The target is an ArsR family transcriptional regulator from Bacteroidota, possibly a single domain of it.

Target sequence: MEDKQFYSPEEKQMARFAKALSHPVRIYICDLLSKQSCCYSGDLAEEVPIARSTLSQHLKELKNAGLIQGEIMPPKIKYCLNKENWALAKQLFKQLFK

Starting antibody Fv, numbered sequentially along each chain: VH: EVQLVESGGGLVQPGGSLRLSCAASGFRSLYYSLHWVRQAPGKGLEWVGWIIFDADAADYADSVKGRFTISADTSKNTAYLQMNSLRAEDTAVYYCARKIGPFEYWGQGTLVTVSS VL: DIQMTQSPSSLSASVGDRVTITCRASQDIGEQLAWYQQKPGKAPKLLIYSGDELYSGVPSRFSGSGSGTDFTLTISSLQPEDFATYYCQQYFSSPKTFGQGTKVEIK

Predicted structure:
Amino acid sequence: MEDKQFYSPEEKQMARFAKALSHPVRIYICDLLSKQSCCYSGDLAEEVPIARSTLSQHLKELKNAGLIQGEIMPPKIKYCLNKENWALAKQLFKQLFK
Amino acid sequence: EVQLVESGGGLVQPGGSLRLSCAASGFRSLYYSLHWVRQAPGKGLEWVGWIIFDADAADYADSVKGRFTISADTSKNTAYLQMNSLRAEDTAVYYCARKIGPFEYWGQGTLVTVSS
Amino acid sequence: DIQMTQSPSSLSASVGDRVTITCRASQDIGEQLAWYQQKPGKAPKLLIYSGDELYSGVPSRFSGSGSGTDFTLTISSLQPEDFATYYCQQYFSSPKTFGQGTKVEIK
């Protein structure tokens, strides 16, 4: 695991964000949440034409990268953008693309 | 070479105000979140709040909302913690820390004592 | 708020011992957990991030494991400089929260 100590925390965090955003469904979810407050998983399932188990995997990818956060309110889960990480991602990618 | 330096700590009476500074030097960019974390004597670490330079974004712990304000002066690479309506339970060493993911760099802290 | 619970709150160990500290999150935080070491009068130092990633310059006797809600810091062979207080911390969401700490003392 020497390669992960070679790269800066900034590069590693950018890579996690980029991997999380590397699917049209996940981009759509993030765009939706950026324009609304929070959204329940059931309502998200109505927004995208995919199986519920596939949606859950996409939400897990976004959550594990830190771009969204979930609050478990059984039997429902409410998802919101992570405001800190969203702002950080914008700044990091702006620096990369400049 | 990378350094965070807190200043402005001291003794203040309950109900008083104090402004802390966190000067950052040696960083190549300001693209990180800057956090304030405090530690009461003999106690654990408590997150206070964060700000991102050049972004219109900050947030606070419930225990300090309405009393504390975090601001930044990008031209001076300095963040500030304005503490108003201070209480005895605000007595702590106040650290600033750079966060990109975890808290990677910490200052050495500045002591705030709230006592009559 | 996501509560972080460390166990044990303190322990006594000898140089050379294997030390294990656990941390439990009240909600799934993915892998966004860090471990810090703090000595008296000093600022915390980052040891482990992303649950299991060793920070640059940290000795390889430190390791982290876990994801979701259950996390472990392991010191494979305790050294004299490792007597300190250890904190876990989630950086998944605000408010960022720390465990209450685990004091590792000389036996």

All structures and binding effects described here come from computation, and none has been measured.

## Variant 1

What happens when heavy-chain Y32W in CDR-H1 is combined with heavy-chain I100S in CDR-H3?

Predicted affinity is lower, and no reliable pose emerges. In the incumbent, the starting design, Y32 grazes target L88 while I100 packs against target P9, E10 and L88. Serine gives up nonpolar surface and tryptophan adds bulk, so either could be responsible.

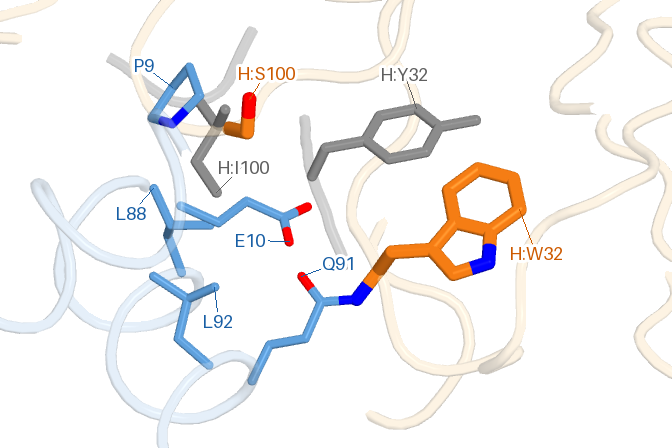
Heavy-chain Y32W and I100S near target P9, E10 and L88, with old side chains gray, new ones orange and target residues blue. Throughout, dashed lines are the polar contacts of just the one model drawn; the description keeps to bonds found in a majority of the models.

## Variant 2

How does light-chain Q32M, in CDR-L1, fare?

It scores below the incumbent and leaves the pose uncertain. The glutamine only brushes target K63, N64 and G66, and those faint contacts do not explain the loss.

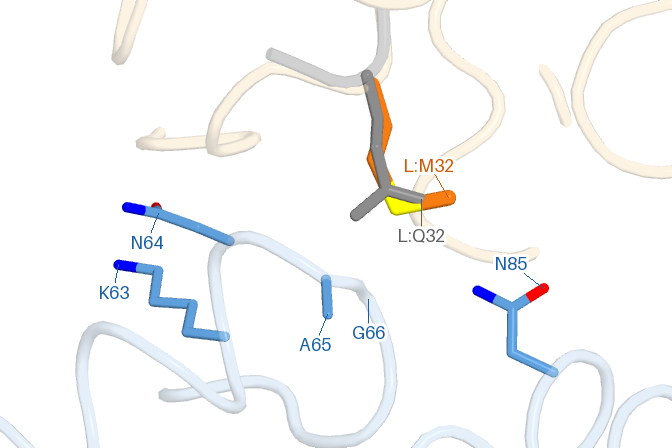
Light-chain Q32M beside target K63, N64 and G66.

## Variant 3

What does light-chain Q27I do to CDR-L1?

Predicted affinity is about the same, so the incumbent stays. Glutamine skims target strand residues G70, E71 and I72, whereas isoleucine skims only G70. This peripheral contact seems to contribute little.

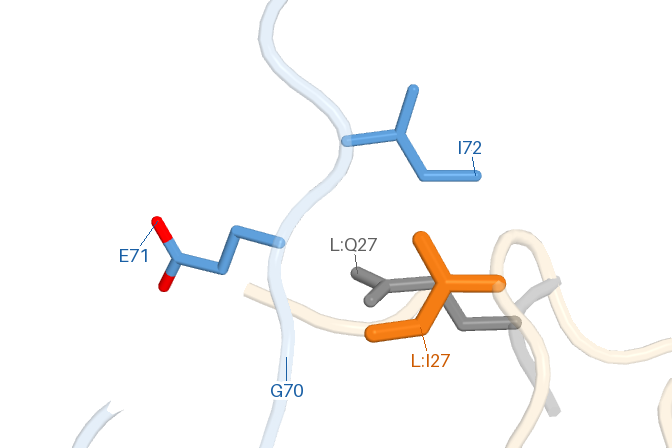
Light-chain Q27I near target G70, E71 and I72.

## Variant 4

What follows from placing a positive charge in CDR-H1 with heavy-chain Y32K?

The modelled interaction gets weaker, with no dependable pose. Since the tyrosine hardly reaches target L88, its value may lie in supporting the binder's own loops.

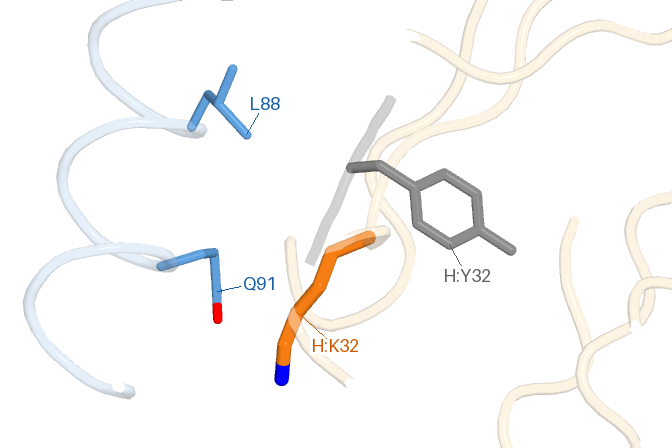
Heavy-chain Y32K, overlaid on the earlier pose, near target L88 and Q91.

## Variant 5

How do heavy-chain Y32Q and R98S fare together with light-chain S93Y?

The combination is computed to be unfavorable and cannot be placed reliably. It replaces Y32 again, removes the arginine in CDR-H3 that forms a salt bridge with target E10, and enlarges the CDR-L3 serine resting against target Q69. Their effects cannot be separated.

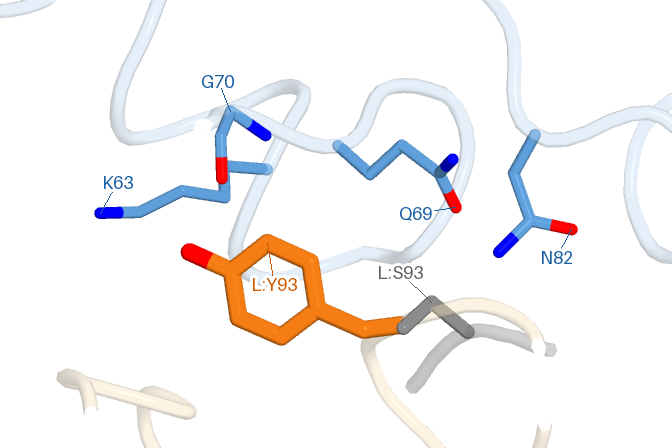
Light-chain S93Y, overlaid on the earlier pose, near target K63, Q69 and G70.

## Variant 6

What comes of shortening a CDR-H3 side chain with heavy-chain I100V?

The variant scores level with the incumbent and is not kept. Valine retains packing on target P9 and E10 and trades L88 for Q13. Elsewhere, light-chain Q32 gains a hydrogen bond to the target N64 backbone, and light-chain S56 meets target Q5. A smaller branched, nonpolar residue appears sufficient.

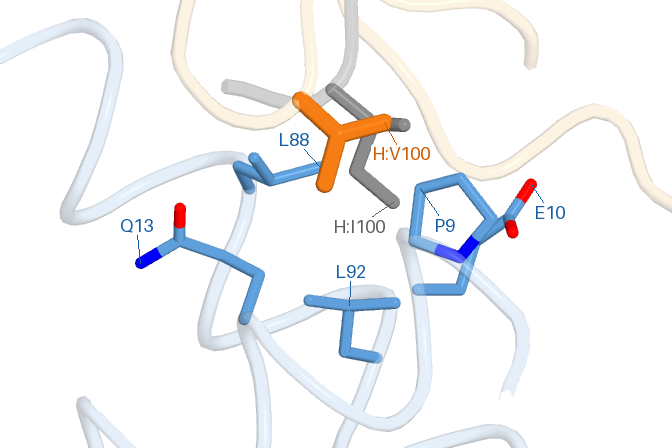
Heavy-chain I100V among target P9, E10, Q13 and L88.

## Variant 7

Target E84 is acidic, so what does the neighboring CDR-H1 substitution, heavy-chain S33R, do?

Predicted affinity drops, and the pose becomes uncertain. Serine packs against E84 and hydrogen-bonds to it. Heavy-chain H35 and K99 and light-chain K96 also engage that glutamate, so arginine probably crowds a site already supplied with positive charge.

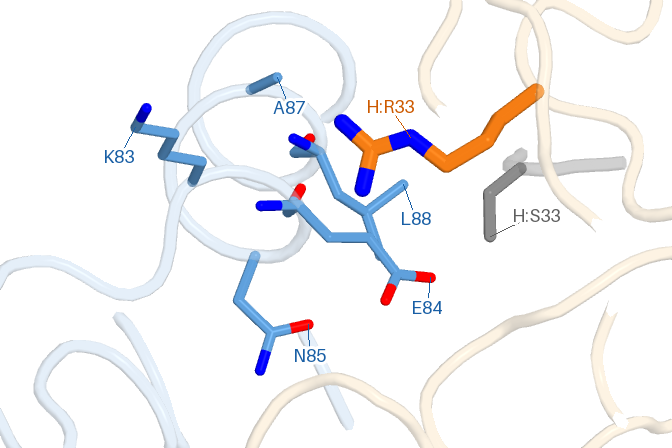
Heavy-chain S33R, overlaid on the earlier pose, near target E84 and L88.

## Variant 8

What is the effect of heavy-chain Y32L with heavy-chain I52L?

The pair scores below the incumbent, without a trustworthy pose. I52, in CDR-H2, packs against target helix residues A87 and L88, and leucine's different branching might fit less well. Losing the Y32 ring could equally account for the result.

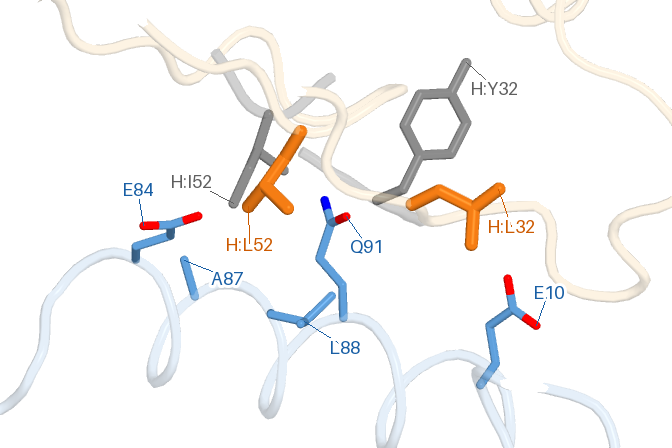
Heavy-chain Y32L and I52L near target A87, L88 and Q91.

## Variant 9

How does an acidic side chain, heavy-chain Y32D, do in CDR-H1?

It is computed to be unfavorable, and no pose is well supported. Both charges have now lost ground here, suggesting that the tyrosine's shape matters more than its light contact with target L88 implies.

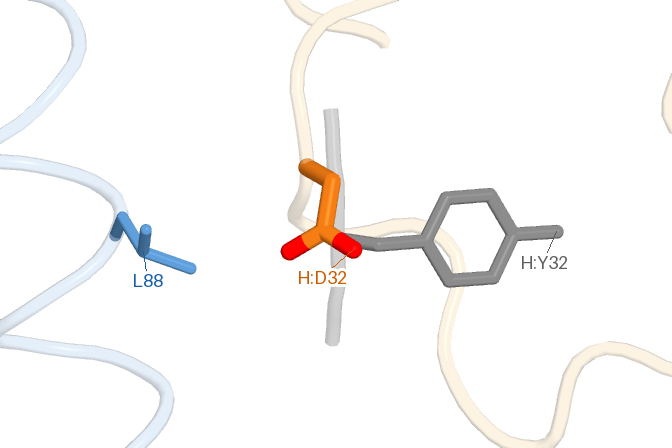
Heavy-chain Y32D beside target L88.

## Variant 10

What happens with heavy-chain Y31L in CDR-H1 and light-chain E31H in CDR-L1?

Predicted affinity is higher, and this variant becomes the incumbent. Leucine keeps the tyrosine's packing on target Q91 and Q95 and adds L92, a suitably nonpolar partner. The light-chain position makes no stable target contact before or after, but losing its negative charge could matter indirectly, so neither substitution can take sole credit.

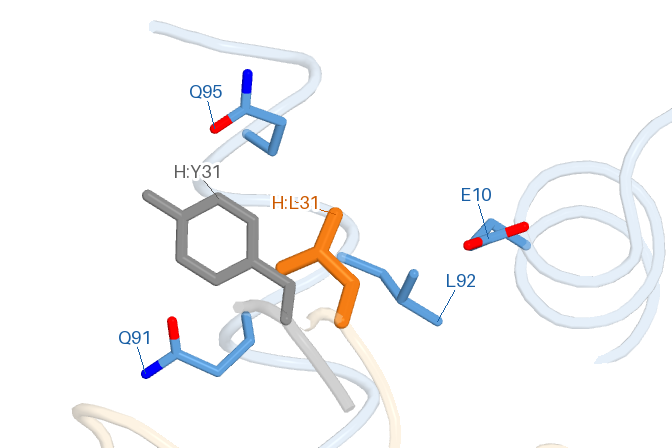
Heavy-chain Y31L against target Q91, L92 and Q95.

## Variant 11

How do heavy-chain F27Y and W50K fare alongside light-chain S56Q?

The modelled interaction gets much weaker, and no reliable pose remains. F27, in CDR-H1, has no lasting target contact, and S56, in CDR-L2, just grazes target D3. W50, in CDR-H2, packs against target K83 and E84. Replacing its broad ring with a charged, flexible chain is a plausible cause, though not an isolated one.

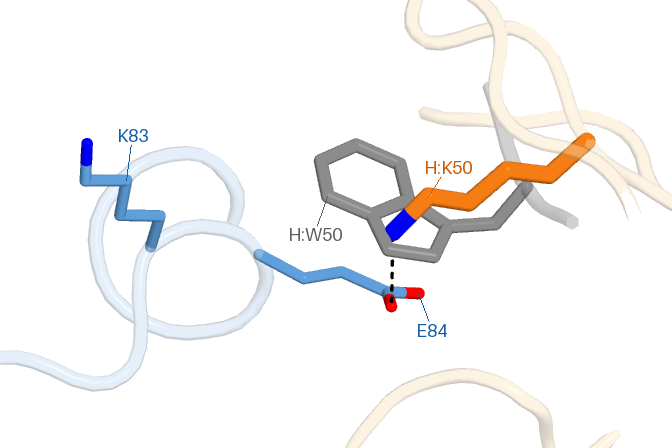
Heavy-chain W50K near target K83 and E84.

## Variant 12

What does adding a side chain to CDR-H3 through heavy-chain G101Q do?

This variant scores above the incumbent and replaces it. Glycine scarcely reaches target Q13, whereas glutamine packs against target R16 and hydrogen-bonds to it. Its length and amide group suit that helical arginine, apparently outweighing the loss of a salt bridge between light-chain D28 and target K63.

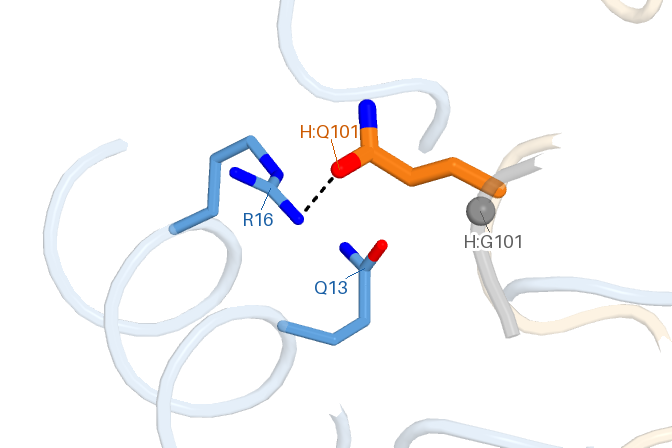
Heavy-chain G101Q near target Q13 and R16.

## Variant 13

What comes of an aromatic ring in CDR-L1, light-chain Q32F?

Predicted affinity is essentially unchanged, and the incumbent stands. Glutamine's hydrogen bond to the target K63 backbone gives way to packing on N64 and G66. New hydrogen bonds also join the heavy-chain A58 backbone to target K83, and light-chain S56 to target Q5. These exchanges seem to balance, and methionine's earlier loss cannot be put down simply to reduced polarity.

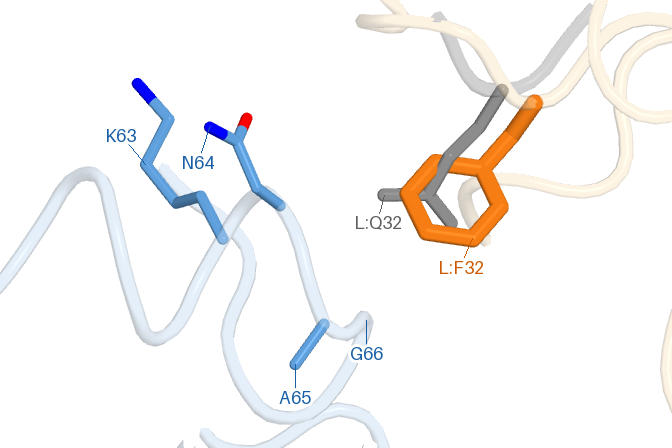
Light-chain Q32F beside target K63, N64 and G66.

## Variant 14

What is the effect of one added hydroxyl in CDR-L3, light-chain F92Y?

The modelled interaction gets stronger, and the substitution is carried forward. Tyrosine preserves the packing on target K63 and Q69 and the hydrogen bond from the binder's backbone to target N82. It adds a hydrogen bond to the backbone of G70 in the target strand, the likely source of the gain.

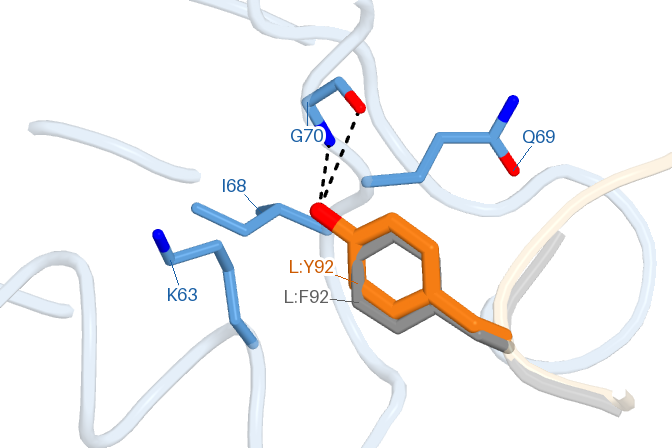
Light-chain F92Y near target K63, Q69 and G70.

## Variant 15

How does heavy-chain E104D fare with light-chain G30T and G51A?

The set is computed to be favorable, and all three join the incumbent. In CDR-L1, threonine packs against target K63 where glycine made no stable contact. The shorter acid in CDR-H3 loses a faint contact with target P9, and position 51 in CDR-L2 stays clear of the target. The new packing may help, but so might stiffening the loops by replacing glycines.

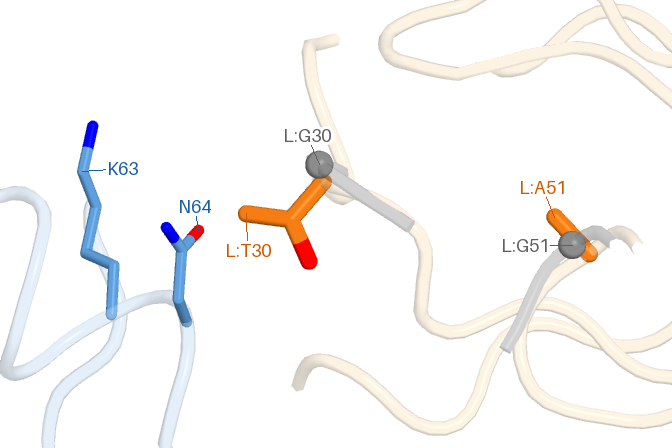
Light-chain G30T and G51A, with target K63 and N64.

## Variant 16

What does heavy-chain R28T do in CDR-H1?

It scores about even with the incumbent and is not adopted. Arginine packs against target loop residue S8, while threonine makes no lasting contact, so this interaction looks dispensable.

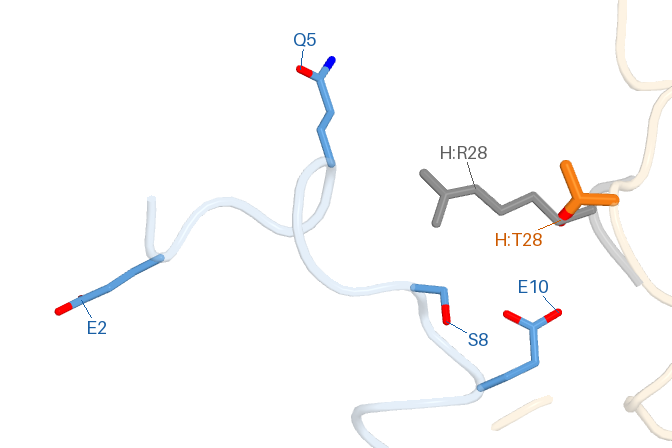
Heavy-chain R28T near target S8 and E10.

## Variant 17

What happens when heavy-chain L31Y restores the CDR-H1 tyrosine, together with heavy-chain D54Q and D59E in CDR-H2?

Predicted affinity holds steady, leaving the incumbent in place. Tyrosine packs on target Q91, L92 and Q95 as leucine does, and adds a hydrogen bond to Q95. Position 54 still only brushes Q91, while position 59 trades its salt bridge with target K83 for packing. Gains and losses may cancel, so leucine's advantage at position 31 remains unproven.

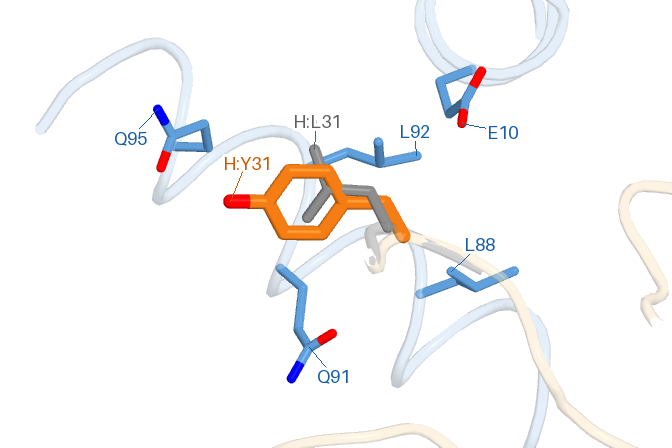
Heavy-chain L31Y against target Q91, L92 and Q95.

## Variant 18

How does heavy-chain I100V fare in the current CDR-H3?

The modelled interaction is about as strong as before, and isoleucine stays. Both residues pack against target P9, E10 and Q13, so the extra carbon seems to add little.

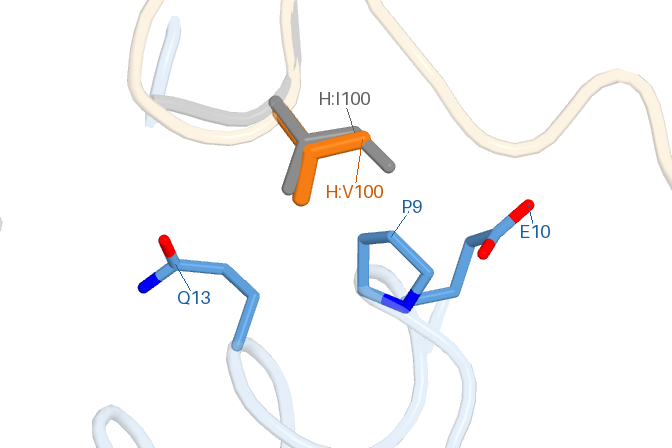
Heavy-chain I100V against target P9, E10 and Q13.

## What the target wants

Variant 15 is the best design overall, with a confidently modelled interface and predicted affinity far above the start. It carries heavy-chain Y31L, G101Q and E104D, and light-chain G30T, E31H, G51A and F92Y.

Final sequence: VH: EVQLVESGGGLVQPGGSLRLSCAASGFRSLLYSLHWVRQAPGKGLEWVGWIIFDADAADYADSVKGRFTISADTSKNTAYLQMNSLRAEDTAVYYCARKIQPFDYWGQGTLVTVSS VL: DIQMTQSPSSLSASVGDRVTITCRASQDITHQLAWYQQKPGKAPKLLIYSADELYSGVPSRFSGSGSGTDFTLTISSLQPEDFATYYCQQYYSSPKTFGQGTKVEIK

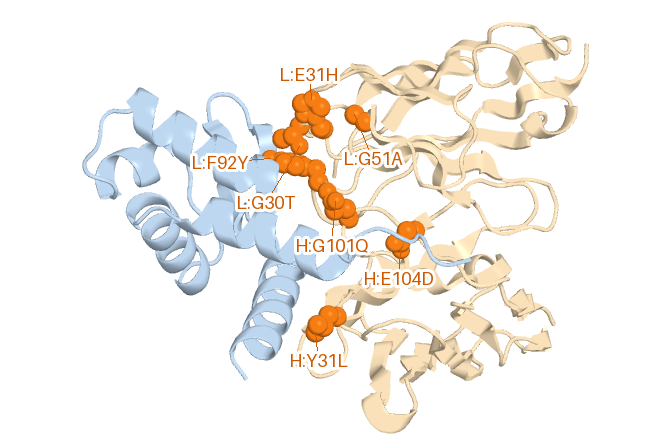
The final complex, with the target pale blue, the binder pale orange and side chains that differ from the start as orange spheres.

The predictions favor surrounding target E84 with hydrogen-bonding heavy-chain S33 and H35, positively charged heavy-chain K99 and light-chain K96, and the ring of heavy-chain W50. Nearby helical surfaces suit nonpolar heavy-chain residues: I52 on target A87 and L88, leucine or tyrosine at 31 on Q91, L92 and Q95, and isoleucine or valine at 100 on P9, E10 and Q13.

The clearest computed gains come from neutral polar groups that reach a new partner: heavy-chain Q101 to target R16, and light-chain Y92 to the target G70 backbone. Light-chain Q27 and heavy-chain R28 look more tolerant of change.

The predictions argue against replacing heavy-chain Y32, and against arginine at heavy-chain 33 or methionine at light-chain 32, where glutamine and phenylalanine both serve. Heavy-chain W50K, I52L, R98S and I100S and light-chain S93Y also warrant caution, although each appears only in combination with other substitutions.